Scientist: A phenylalanine sits among leucines on the strands of our target, the transcriptional regulator MraZ from Variovorax. The target sequence is: MPTRHRDVLSATAGGQLTITKHPHGCLMVFPRPEWEKFRERIAALPMSAQWWKRVFLGNAMDVDMDGTGRVLISPELRAAAGITRDALLLGMGNHFELWDKATYDAKEAEATQGEMPDVFQDFSF

The starting minibinder is: SSSSPNFLLLLFEDPDDELYLQIMPAPKKVDIEIEEDPDLPEGEVRFKVTVTADGEKYTYTGTVKKEAAKITVAFLNGETYEIEPER

Colleague: That is target F96. Every structure and outcome we discuss is computed, with nothing measured.

Scientist: What do the binder mutations Q22S and K57Q do?

Colleague: Q22, on strand 2, rests against target G69 and hydrogen-bonds to its backbone; K57 grazes the target's N-terminus. The pair is predicted to be tolerated, and the start remains the parent, the design to beat. Serine keeps the hydrogen bond, which may suffice.

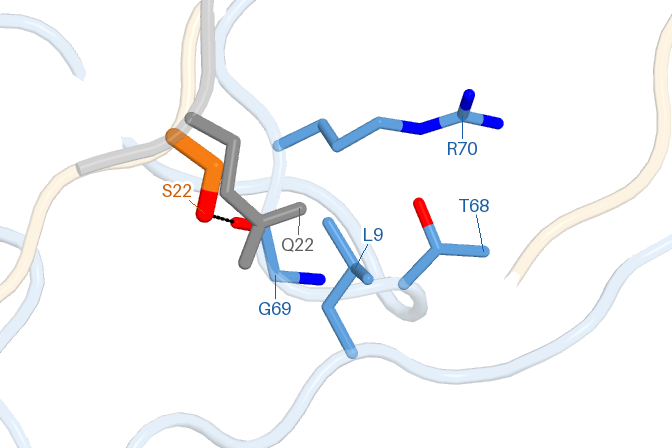
Q22S near target G69 and R70, with the old side chain gray, the new one orange and target residues blue. These views use one predicted model apiece and draw its polar contacts as dashes; only those that persist from model to model count as bonds in the text.

Scientist: And F7Y, G62M and N77H?

Colleague: Loop residue F7 contacts target P31 and P33, N77 skims G91, and G62 has no lasting partner. This candidate ranks far higher and becomes the parent. Y7 retains P31, H77 meets target G93, and binder E18 gains L72. Rings lying against the target may help, but no mutation can be credited alone.

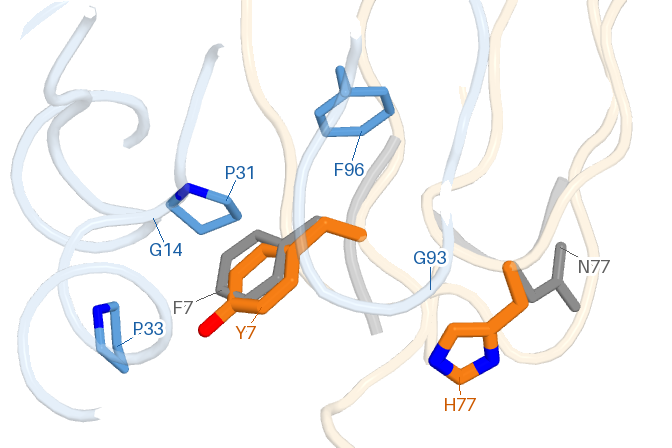
F7Y and N77H near target P31, P33 and G93.

Scientist: What about L76H with T80F?

Colleague: Loop residue L76 nestles against target P31 and G93 through F96, while T80 hydrogen-bonds to L89's backbone. Predicted binding is much weaker. H76 keeps the backbone bonds but loses most of the packing, suggesting that a polar ring fits poorly. F80 also drops its hydrogen bond.

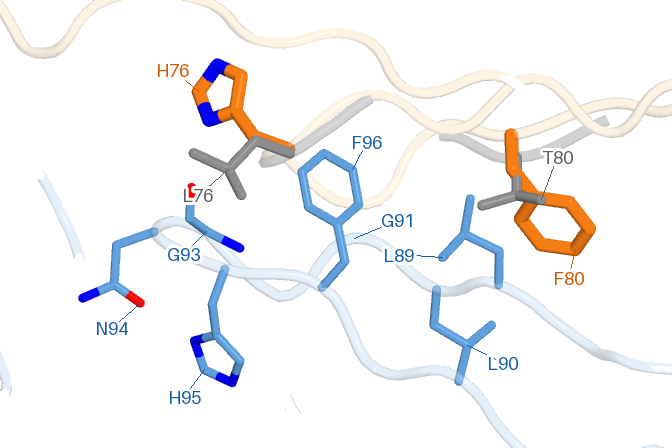
L76H and T80F near target L89, G93 and F96.

Scientist: And L9F with L76P?

Colleague: L9, on strand 1, touches target L89 and F96; L76 lies along the G93 loop. The candidate ranks lower. F9 trades L89 for L17 and V29, while P76 keeps the backbone bonds but covers only F96. Proline probably lacks leucine's reach.

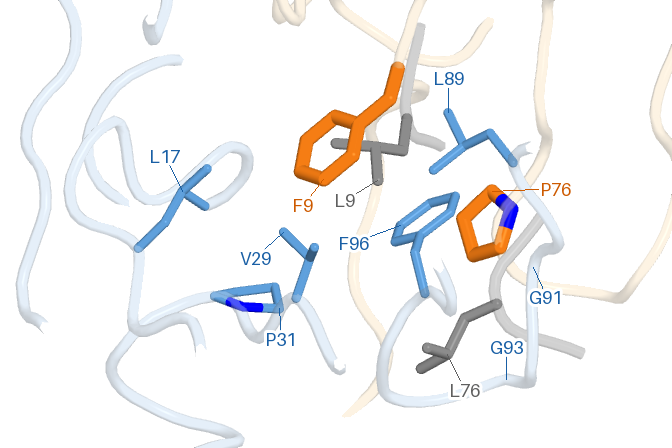
L9F and L76P near target L17, V29 and F96.

Scientist: How do Y7F, L19F and G78R fare?

Colleague: Y7 touches target P31, L19 on strand 2 pairs with I73 and contacts R78, and G78 brushes G91. The candidate greatly underperforms in silico. No reliable binding arrangement emerges, so crowding by the larger F19 and binder R78 is only a guess.

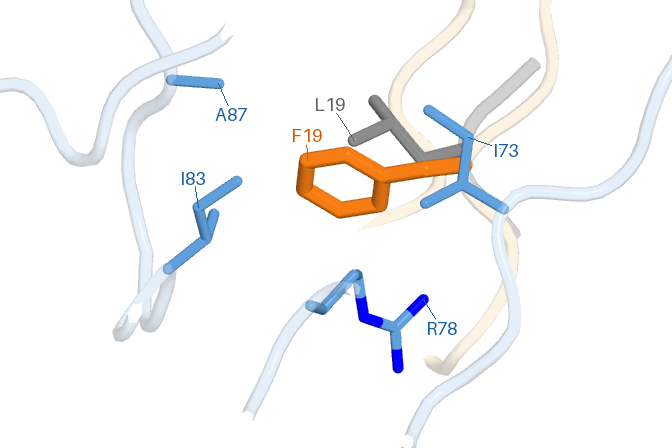
L19F near target I73, R78 and I83.

Scientist: Y7S, L76D and G78P?

Colleague: The old residues meet target P31, the G93 loop and, faintly, G91. Predicted binding is far weaker, and the binder cannot be placed with confidence. Losing two bulky contacts while bringing a charge toward F96 is a plausible cause.

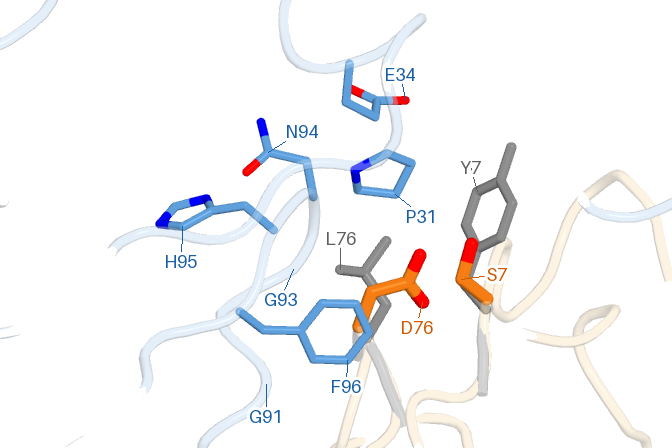
L76D and Y7S near target P31, G93 and F96.

Scientist: What happens with L8A and L11M?

Colleague: Both lie on strand 1, where L8 makes no stable target contact and L11 touches target L89 and L98. This candidate outperforms the parent in silico and replaces it. Flexible M11 spans target A87, L88 and L89, while A8 grazes F96. Either mutation could be responsible.

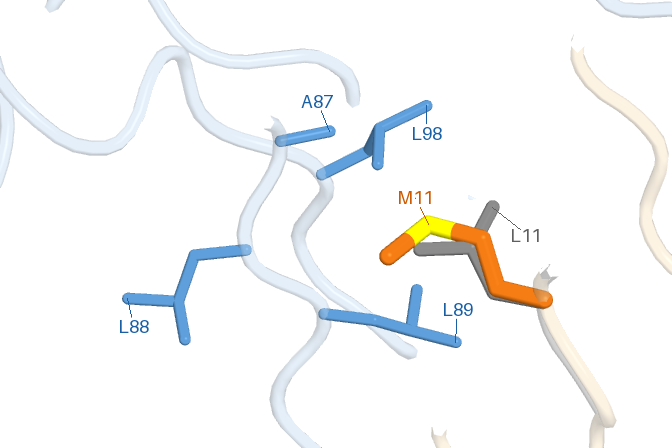
L11M near target A87, L88, L89 and L98.

Scientist: And L21A, Y58R and L76F?

Colleague: L21, on strand 2, sits among target L17, V29 and I73. Y58 skims H5 and V8, and L76 holds the G93 loop. The set is predicted to be severely damaging. The binder docks differently, with A21's side chain reaching only I73 and F76 moving to L90. Both hydrophobic patches probably lose their fit.

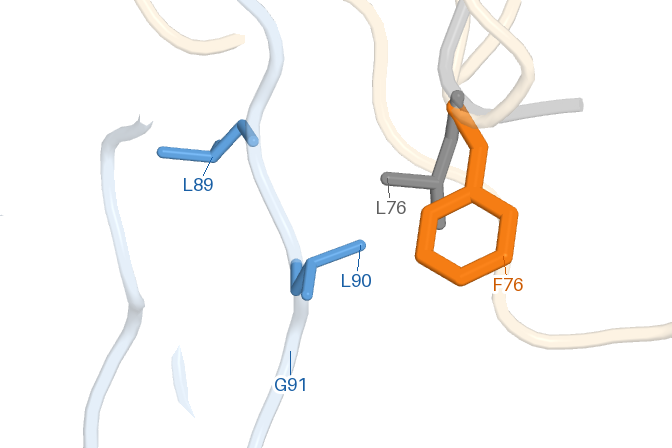
L76F near target L89, L90 and G91, with the old binder laid onto the new pose.

Scientist: What about the reversions M11L and H77N?

Colleague: M11 covers target A87 through L89, and H77 touches G93. The candidate ranks about level, so the parent stays. N77 loses its contact, while L11 reaches A87, L89 and L98. That patch seems to accept leucine or methionine.

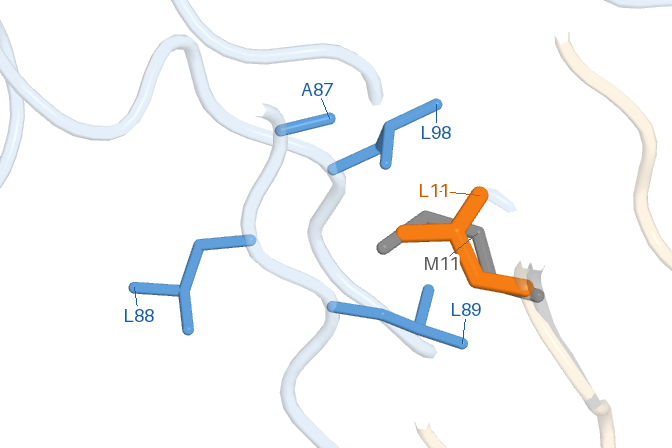
M11L near target A87, L89 and L98.

Scientist: Y7K, E13D and H77V?

Colleague: Y7 and H77 lie against target P31 and G93, and E13 grazes R85. This candidate ranks far lower, without a dependable docking. Losing the ring beside the proline may matter, though three mutations blur the cause.

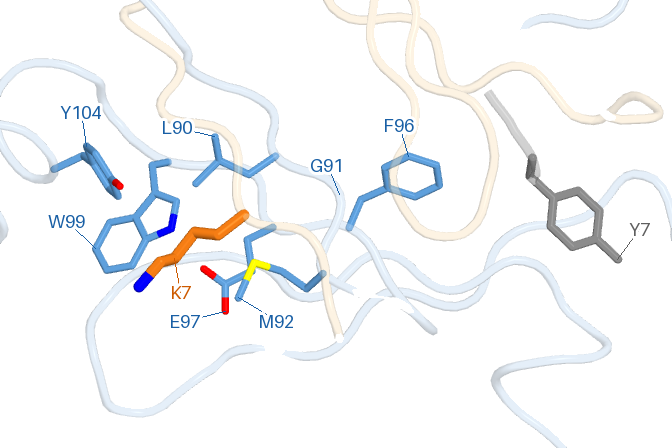
Y7K with target M92, F96 and W99, the variant laid onto the earlier design's pose.

Scientist: How about A8L, D17Y and L76E?

Colleague: A8 and D17 lightly touch target F96 and R78, respectively; L76 makes backbone bonds to M92 and G93. Predicted binding is much weaker. The binder shifts, Y17 meets target R85, and E76 loses stable contact. A carboxylate probably suits leucine's niche poorly.

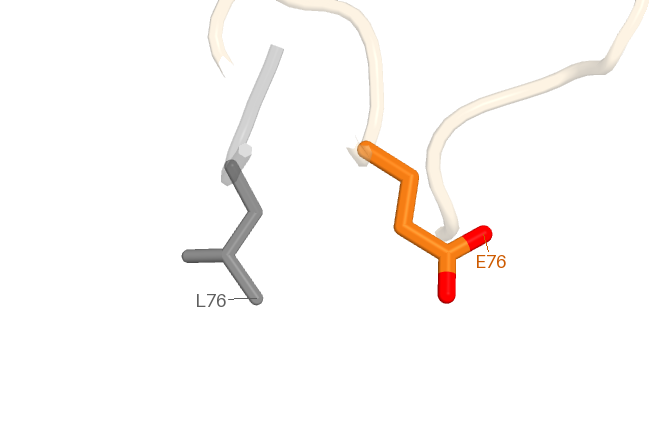
L76E, with the old binder laid onto the new pose and no target residue close enough to draw.

Scientist: And M11L, E13Q and M62G?

Colleague: M11 spans target A87 through L89, while E13 and M62 just reach R85 and R70. Predicted binding is stronger, making this the parent. L11 picks up target L98, and binder Y7, L19 and L21 gain A13, A87 and L89, respectively. Q13 and G62 remain marginal, so their contacts don't explain the gain.

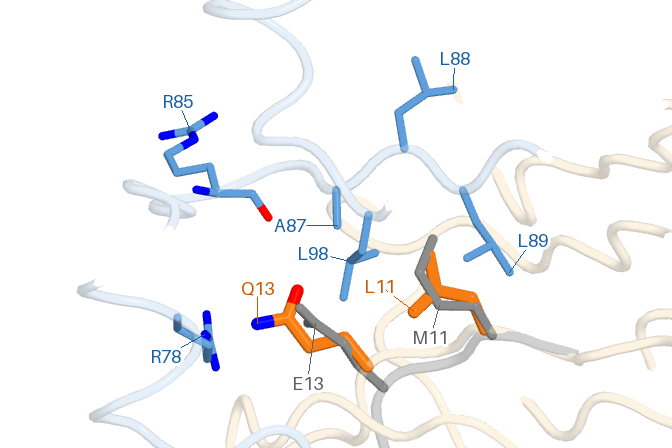
M11L and E13Q near target R85, A87, L89 and L98.

Scientist: What do A68K, G78T and T80I do?

Colleague: Loop residue A68 has no regular partner; G78 and T80, on strand 7, brush target G91 and L89. The candidate underperforms in silico. The new side chains add only glancing contacts, and binder Q22 and I23 lose target T68 and M65. Replacing glycine might strain the neighboring loop.

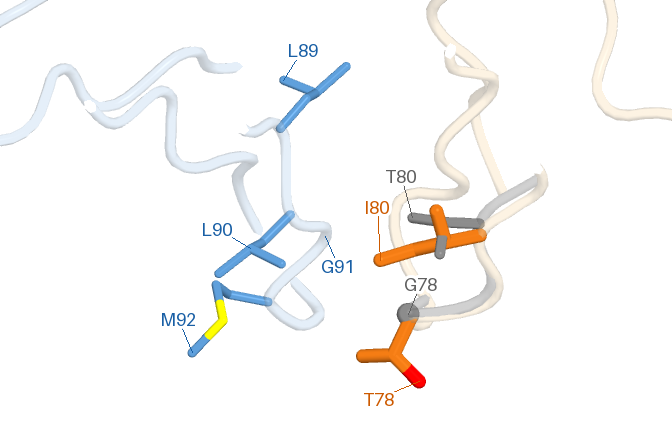
G78T and T80I near target L89, G91 and M92.

Scientist: S1N, L11W and F75K?

Colleague: L11 contacts target A87, L89 and L98; S1 skims G93, and F75 skims G91 and F96. The combination ranks lower. W11 keeps the same partners, but binder L19 and L21 lose A87 and L89. The indole may crowd them, or K75 may unsettle the binder's fold.

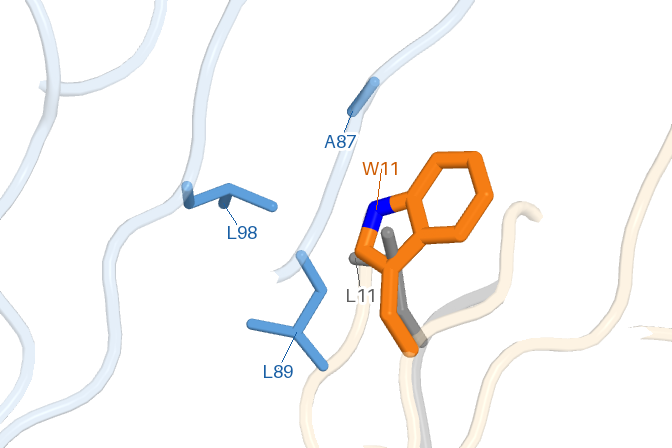
L11W near target A87, L89 and L98.

Scientist: And L9H, L11N and F12D?

Colleague: These strand 1 residues cover target F96, the L89 patch and R70, respectively. Together the mutations are predicted to be highly damaging, leaving no trustworthy placement. Polar replacements probably strip away the nonpolar surface that matches the target's strands.

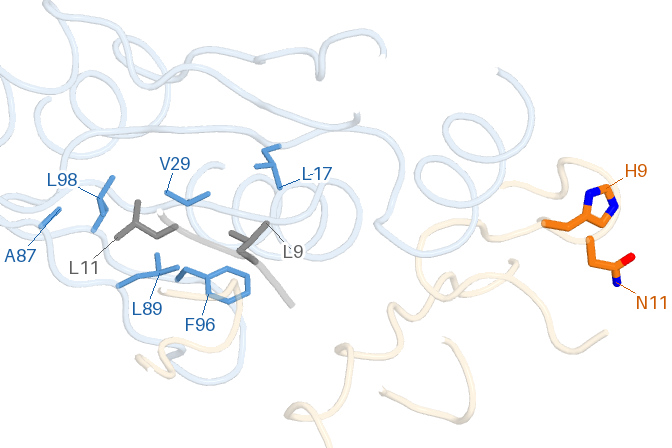
L9H and L11N near target L89, F96 and L98, the variant laid onto the earlier design's pose.

Scientist: What about F12Q, A68N and T80V?

Colleague: F12 lies against target R70, A68 has no steady partner, and T80 grazes L89. Predicted binding is weaker. Q12 hydrogen-bonds to R70, but binder Q22 loses its own bond there. An aromatic face may suit the arginine better, though the other mutations could contribute.

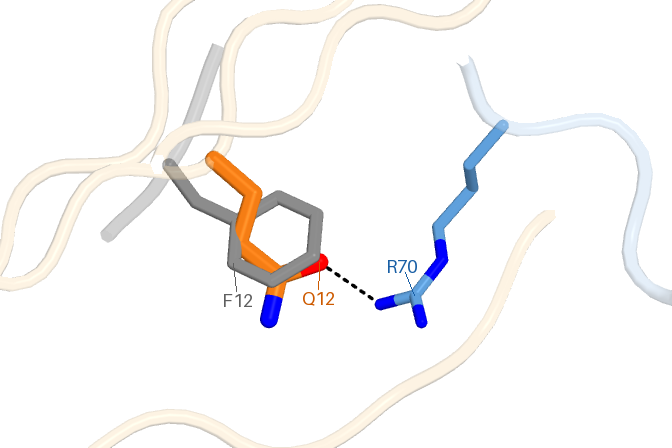
F12Q beside target R70.

Scientist: Which candidate is best overall?

Colleague: The one from M11L, E13Q and M62G. It ranks far higher than the start, differing by F7Y, L8A, E13Q and N77H: SSSSPNYALLLFQDPDDELYLQIMPAPKKVDIEIEEDPDLPEGEVRFKVTVTADGEKYTYTGTVKKEAAKITVAFLHGETYEIEPER

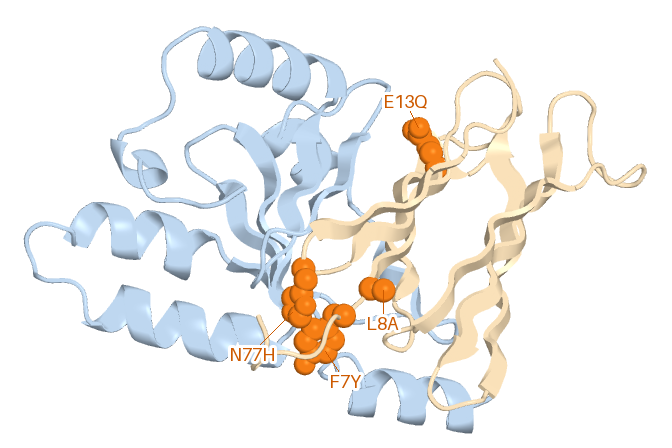
The final complex, with the target pale blue, the binder pale orange and side chains that differ from the start as orange spheres.

Scientist: So what does this target want from a binder?

Colleague: The predictions favor a strand whose backbone, at binder L19, L21 and I23, pairs with target I73, V71 and G69, with aliphatic side chains filling the surface alongside. They favor leucine at binder position 9 against F96, leucine or methionine at 11 against L89, and aromatic rings at 7 and 12 beside P31 and R70. Position 22 appears to accept glutamine or serine for hydrogen bonding. Leucine at 76 fits the target's G93 loop, and every candidate replacing it ranks lower.

Because the mutations come in groups, these preferences are inferences. They argue against polar or charged residues at the hydrophobic contacts, shrinking L21, adding bulky rings at 11 or 19, and replacing G78.